Researcher: The target is a PepSY-like domain-containing protein from Bacteroidaceae.

Target sequence: MKKILSMTLLTIVILQSACAGDVITHDTKRLPEAARKFISTYFTKAQVSHIKIESELFQTQKYEVLLTDRTEIDFNRHGEWLEVDCDKSPVPVGLIPPYVARYMQENFPGAYVVKIERKRRGGVEIDLNNDWTITFNAQGEVIKVDD

Starting minibinder: DRDRLIELLDAAARAVDDPDDRAVFNAVALYAAGLIFAQGRPVDDNTVVAESDGRRVRVELRDGRLRIELAGADDPRFRQALAWLRDGVPLPPD

This is the structural model for those sequences.
């Protein structure tokens, strides 16, 4: 009984490892065209350092791209951005939703966004250079503010 | 149009070499974008203005330089950036 259960558990672990393979590559042709276009549009002075391709059950789930300027961008399997983390540098203004830009103008003049993440149900979460985090819902309303 | 001017603000920010200056430019550009998205009105192909609650912004592209004029923004954090941006930021060549 214990030997059979242990073999079953080991088989499950091995199958999960084989099905949830992550690949690290420098080959930018592995990125969807939309992701390559996004990087060339908004991060013209940086180059791709490496790409982590995350897969489950032989299906690509997302791409994690690290750029040479320490920017990290997560894309879904279609090449649509999910998260842009510019470390201590500003997220390009063109990536900031209008309702976020308006909120920043009204409440945090002189600050800038260093990280933006899409939320699963819509909306975004932003991290500012002053260590504030603001979460917006799909309607662009602020639902959480953390310092 | 507004979308084109936002793209030019982004391109100008990327042209700023010093990281501290780029961060200040980005903060001013984000503030200007916020007013433009709320109340932006094109004056011509190269100029957008916005006004809300006694705060005004004018963004202008002339002779390859991007200029930003802010009025009614009394935040001292902007003072150095406003002086710099009034003289204009040259756009990077493509």
């Amino acid at each position: 009984m214990k030997k059979i259960l242990s073999m079953t558990l080991l088989t499950i672990v091995i199958l999960q490892s084989a099905c949830a393979g992550d690949v690290i590559t420098h080959d930018t042709k592995r990125l969807p065209e939309a992701a390559r276009k996004f990087i060339s549009t908004y991060f013209t002075k940086a180059q791709v350092s490496h790409i982590k391709i995350e897969s489950e059950l032989f299906q690509t789930q997302k791409y994690e791209v690290l750029l040479t300027d320490r920017t990290e961008i997560d894309f879904n399997r279609h090449g649509e951005w999910l998260e842009v983390d510019c470390d201590k540098s500003p997220v390009p203004v063109g990536l900031i939703p209008p309702y976020v830009a308006r909120y920043m103008q009204e409440n945090f003049p002189g600050a800038y966004v260093v990280k933006i993440e899409r939320k699963r149900r819509g909306g975004v979460e932003i991290d500012l250079n002053n260590d504030w985090t603001i979460t917006f819902n799909a309607q662009g309303e602020v639902i959480k503010v953390d310092d | 149009d507004r979308d084109r001017l936002i793209e030019l603000l982004d391109a100008a920010a990327r042209a700023v070499d010093d990281p501290d200056d780029r961060a200040v430019f980005n903060a001013v550009a984000l503030y200007a974008a916020g007013l433009i998205f709320a109340q932006g009105r094109p004056v011509d192909d190269n100029t957008v203005v916005a006004e809300s609650d006694g705060r005004r912004v004018r963004v202008e592209l002339r002779d390859g330089r991007l200029r930003i004029e802010l009025a009614g923004a009394d935040d001292p954090r902007f003072r150095q950036a406003l002086a710099w941006l009034r003289d204009g930021v040259p756009l990077p060549p493509d």

All structures and binding outcomes here are computed, not measured.

Suppose the binder has isoleucine in place of Ala73, a loop residue without steady target contact. What happens to binding?

Modeller: It is predicted to improve, making this variant the current lead. Ile73 also lacks steady contact, although the binder's Phe37 now reaches target Arg102. The contacts don't clearly explain the gain.

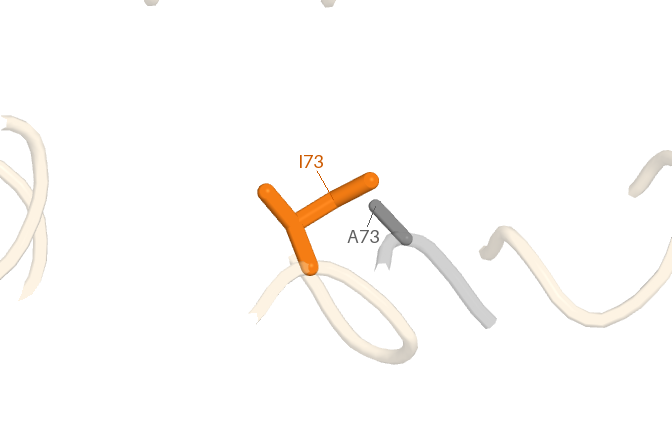
Isoleucine (orange) in place of binder Ala73 (gray), with no target residues (blue elsewhere) near enough to draw. Only one of the repeated predictions is pictured each time, with dashes for its possible hydrogen bonds; a bond that most other predictions lack is treated as absent in the text.

Researcher: The binder's loop residue Asp17 forms a salt bridge with target Lys45. Does tryptophan in its place weaken binding?

Modeller: Yes, predicted binding is far weaker, with no reliable pose. A neutral ring cannot keep the charge pairing, which probably matters. Asp17 stays.

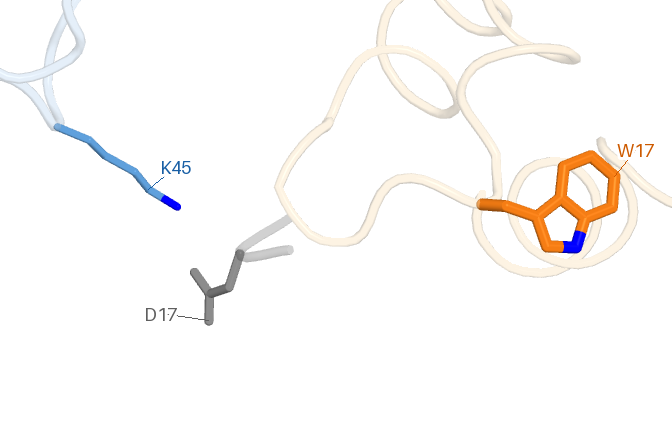
Tryptophan in place of binder Asp17, overlaid on the earlier pose beside target Lys45.

Researcher: What would you expect from methionine in place of Ala23, where the binder's second helix meets target Pro90 and Tyr112?

Modeller: Expect much weaker binding. The binder's placement becomes uncertain, perhaps because the longer side chain cannot fit against those rings.

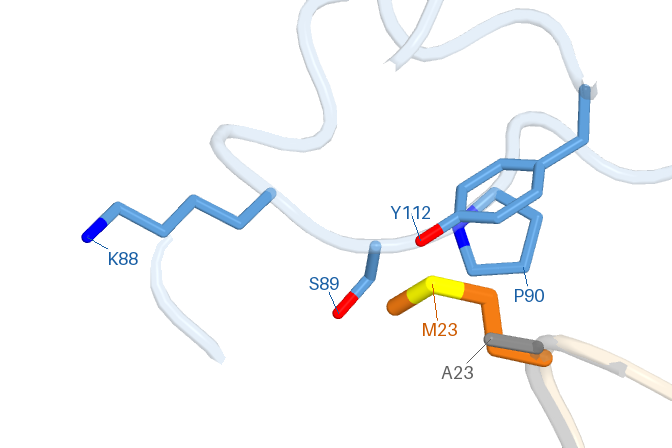
Methionine in place of binder Ala23, overlaid near target Pro90 and Tyr112.

Researcher: On that helix, Phe37 rests against target Pro98, Ala101 and Arg102. Is methionine in its place better, worse or tied?

Modeller: Far worse in the prediction, with no convincing arrangement. Methionine is hydrophobic too, but its flexible chain may substitute poorly for a flat ring.

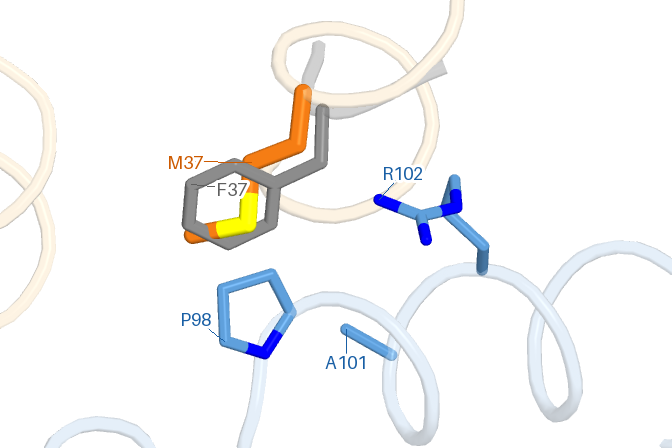
Methionine in place of binder Phe37, overlaid near target Pro98, Ala101 and Arg102.

Researcher: Can leucine in place of Asn26, which touches target Pro90 from the second helix, be considered beneficial?

Modeller: No, it is predicted to be very detrimental, leaving the pose unresolved. The side chains are similar in size, so the polar amide may be what counts.

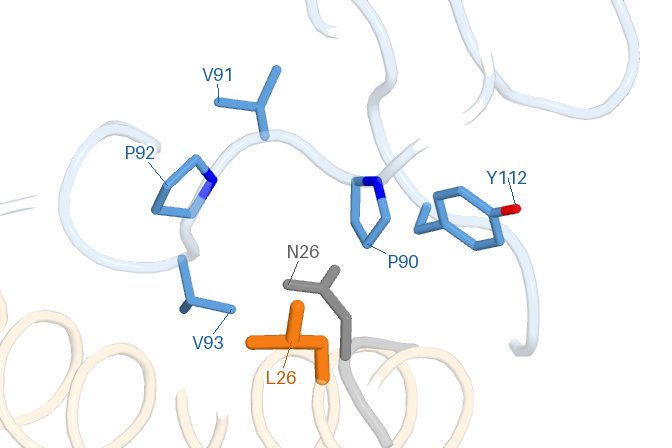
Leucine in place of binder Asn26, overlaid near target Pro90, Val91 and Pro92.

Researcher: Arg55, on the binder's third strand, hydrogen-bonds to the backbone of target Gln105. Suppose threonine takes its place?

Modeller: Modelled binding weakens sharply, and no dependable pose emerges. Threonine is probably too short to reach that backbone.

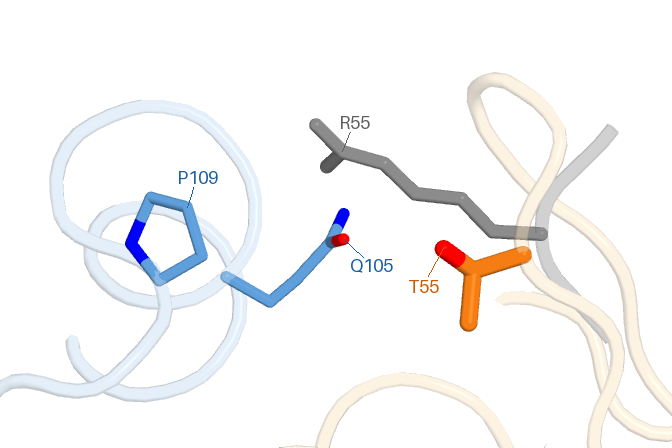
Threonine in place of binder Arg55, overlaid near target Gln105 and Pro109.

Researcher: Does alanine in place of Phe78, which lies against target Gly110 from the binder's third helix, weaken binding?

Modeller: Yes, it is predicted to. Ala78 makes no steady contact and the binder sits differently. A large ring may cover the backbone exposed at glycine as a methyl group cannot.

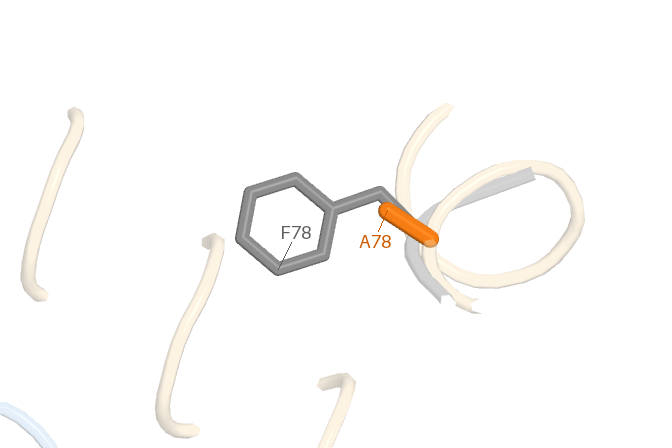
Alanine in place of binder Phe78, with the old binder laid onto the new pose.

Researcher: What would you expect from tyrosine in place of Leu35, a second-helix contact with target Gln105?

Modeller: Expect far weaker binding. No trustworthy placement appears, possibly because the larger, more polar ring fits poorly where leucine sits.

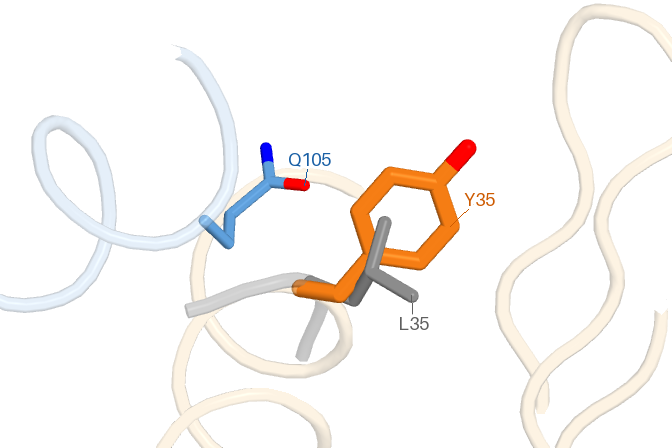
Tyrosine in place of binder Leu35, overlaid near target Gln105.

Researcher: This round puts aspartate in place of Val16, a binder loop residue that only grazes target Lys45. Better, worse or tied?

Modeller: Much worse, as computed, with no clear pose. So faint a contact doesn't explain it, though a charge beside the binder's Asp17 might disturb the loop.

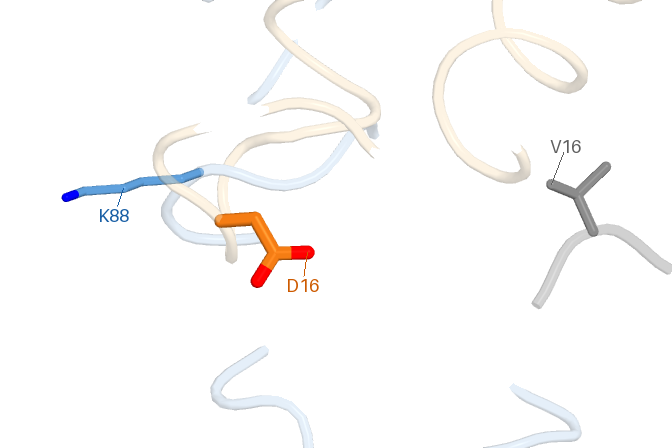
Aspartate in place of binder Val16, overlaid near target Lys88.

Researcher: The second helix's Tyr31 leans on target Gln105 and Pro109. Is glutamine in its place beneficial?

Modeller: No, the predicted loss is large and the docking uncertain. Glutamine can hydrogen-bond, but probably cannot replace an aromatic face against proline.

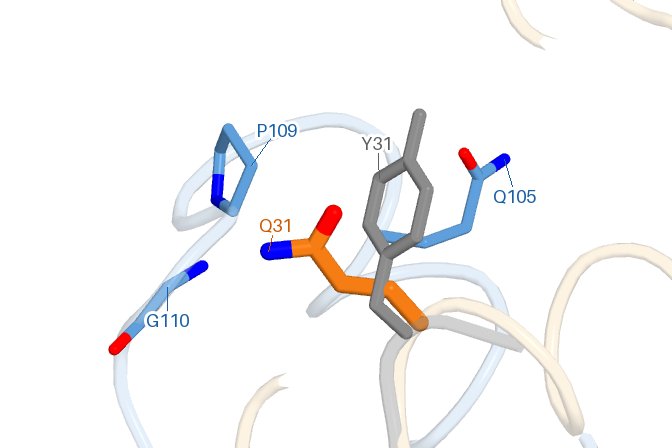
Glutamine in place of binder Tyr31, overlaid near target Gln105 and Pro109.

Researcher: Suppose that helix has tryptophan in place of Leu30, which nestles among target Ile96, Ala101 and Met104. What happens?

Modeller: Predicted binding falls steeply, without a settled pose. This hydrophobic patch probably lacks room for the double ring.

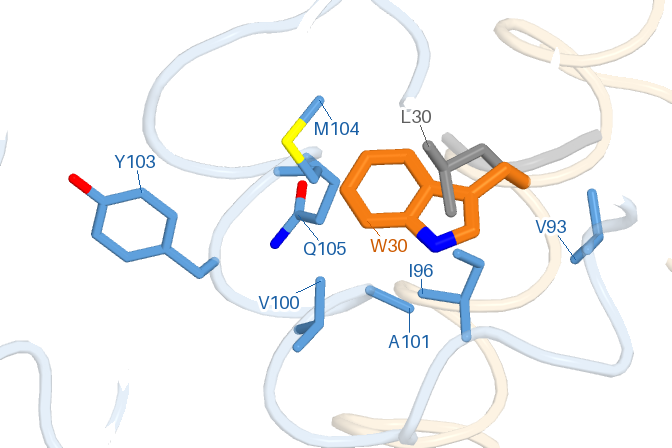
Tryptophan in place of binder Leu30, overlaid near target Ile96, Ala101 and Met104.

Researcher: Does glycine in place of Phe78, the binder's contact with target Gly110, weaken binding?

Modeller: Yes, according to the prediction. As with alanine, the contact disappears and the pose changes, pointing to the missing ring as a shared cause.

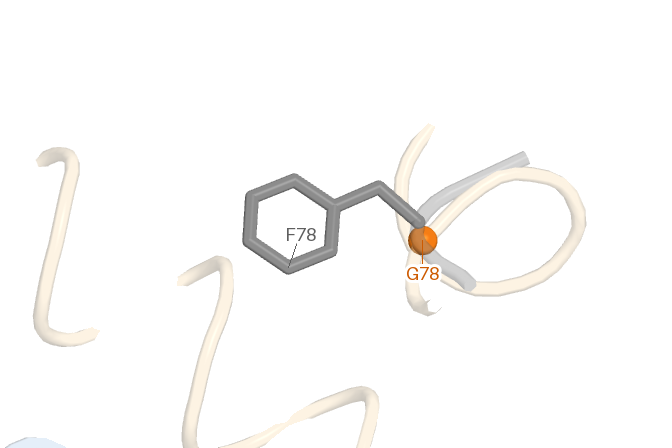
Glycine in place of binder Phe78, with the old binder laid onto the new pose.

Researcher: What would you expect from asparagine in place of binder Leu35, next to target Gln105?

Modeller: Expect much weaker binding, with the placement in doubt. Together with tyrosine, this suggests that leucine's shape and nonpolar surface suit the spot, despite its polar partner.

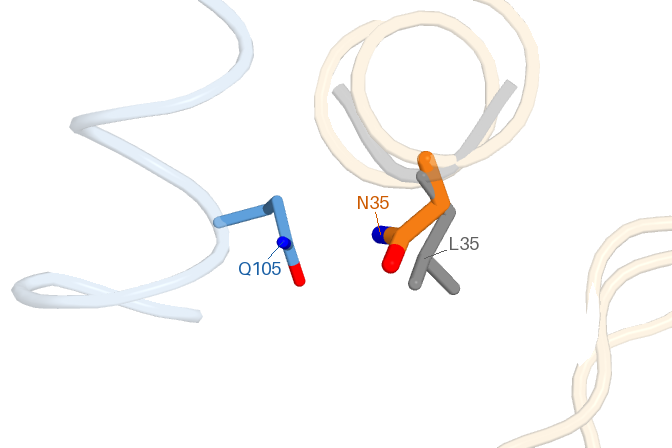
Asparagine in place of binder Leu35, overlaid near target Gln105.

Researcher: Ala29, on the second helix, just brushes target Val93. How would you rate isoleucine in its place?

Modeller: Far worse, as modelled, with no credible pose. The branched side chain may crowd the target or the binder's own fold.

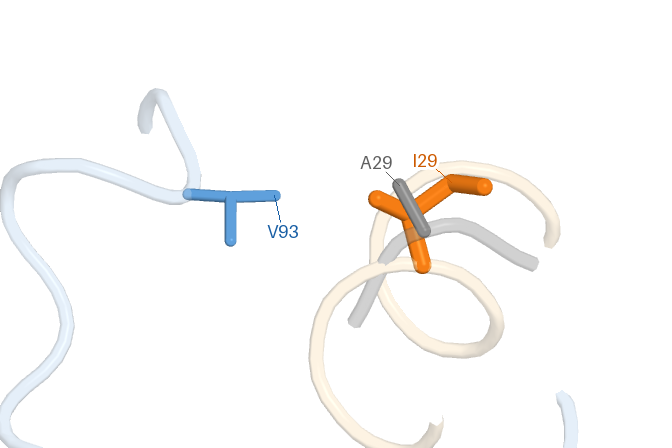
Isoleucine in place of binder Ala29, overlaid near target Val93.

Researcher: Can tyrosine in place of binder Phe37, against target Pro98, Ala101 and Arg102, be considered beneficial?

Modeller: Yes, the predicted gain is large, and it joins Ile73 in the current lead. Tyr37 keeps the same partners. Binder Arg14 trades its backbone hydrogen bond with target Lys45 for contact with target Pro92, and binder Ala27 leaves target Gly110. Binder Arg22 is no longer near target Lys45, possibly easing repulsion. Unlike methionine, tyrosine preserves the ring, and its hydroxyl may suit the neighbouring target arginine, though no new hydrogen bond appears there.

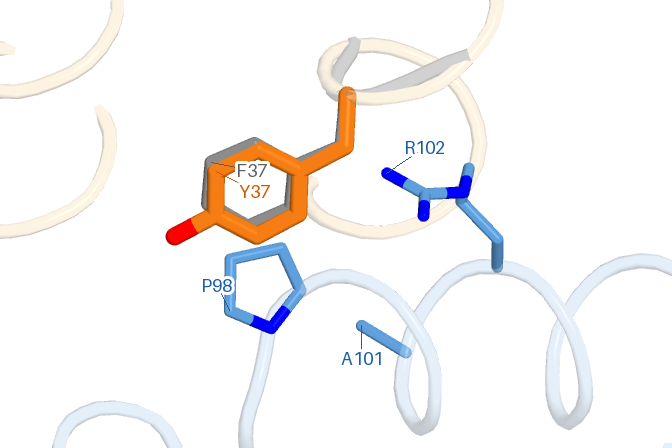
Tyrosine in place of binder Phe37, with target Pro98, Ala101 and Arg102.

Researcher: Suppose the current lead has tyrosine in place of Ala23, beside target Pro90 and Tyr112. What happens?

Modeller: Binding is predicted to weaken greatly, and the pose becomes unreliable. As with methionine, there is probably too little space.

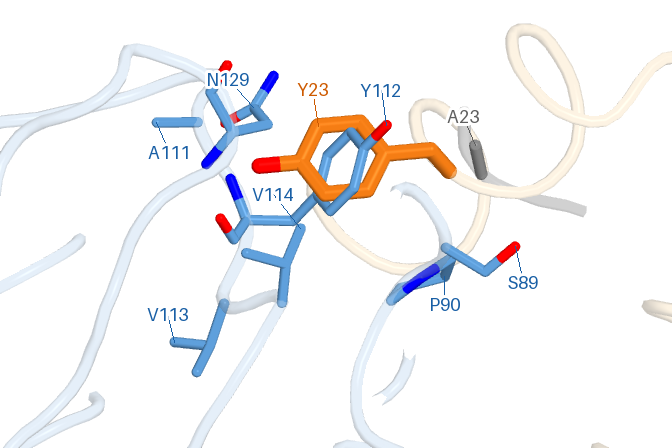
Tyrosine in place of binder Ala23, overlaid near target Pro90 and Tyr112.

Researcher: Binder Leu30 now touches target Tyr112 as well as Ile96, Ala101 and Met104. Does lysine in its place weaken binding?

Modeller: Yes, severely in the prediction, leaving no definite placement. Burying a charge in this hydrophobic patch is probably costly.

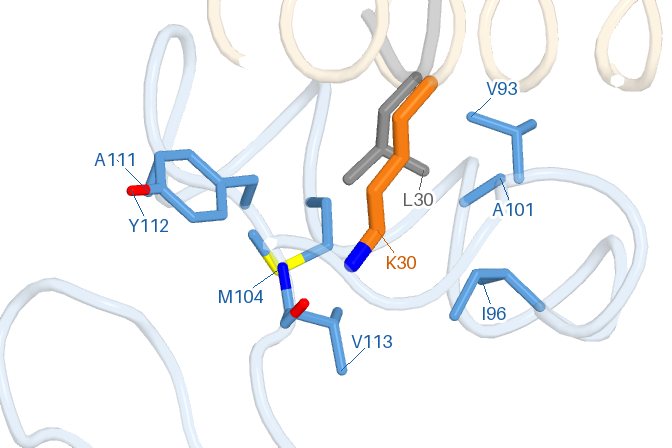
Lysine in place of binder Leu30, overlaid near target Ile96, Ala101, Met104 and Tyr112.

Researcher: Which design ranks best overall?

Modeller: The one with isoleucine in place of Ala73 and tyrosine in place of Phe37. Its predicted binding is far better than the start's, with a confidently modelled interface in which Ile73 does touch target Pro109.

Final sequence: DRDRLIELLDAAARAVDDPDDRAVFNAVALYAAGLIYAQGRPVDDNTVVAESDGRRVRVELRDGRLRIELAGIDDPRFRQALAWLRDGVPLPPD

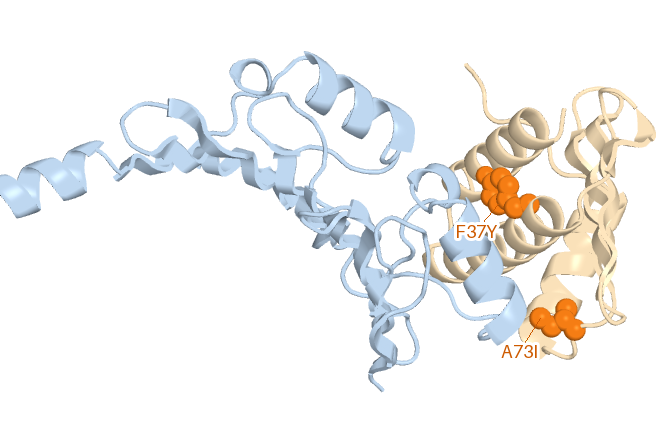
The final complex, with the target pale blue, the binder pale orange and the changed side chains as orange spheres.

Researcher: What does this target want from a binder?

Modeller: The predictions favor an interface built around the binder's second helix. That means a medium hydrophobic Leu30 against target Ile96, Ala101 and Met104, aromatic rings at 31 and 37, preferably tyrosine, and leucine at 35. Binder positions 23 and 29 do best small, and 26 as asparagine, which in the final model hydrogen-bonds to the backbone of target Val91.

Around that helix, they favor Ile73, Asp17 paired with target Lys45, Arg55 reaching the backbone of target Gln105, and Phe78 covering target Gly110. Binder Asp10 also hydrogen-bonds to the target backbone, but no round tests it.

In the binder, they disfavor bulk at 23, 29 and 30, charge at 16 or 30, and losing the rings or polar contacts. Most of those variants lack a reliable pose, so the reasons remain inferences.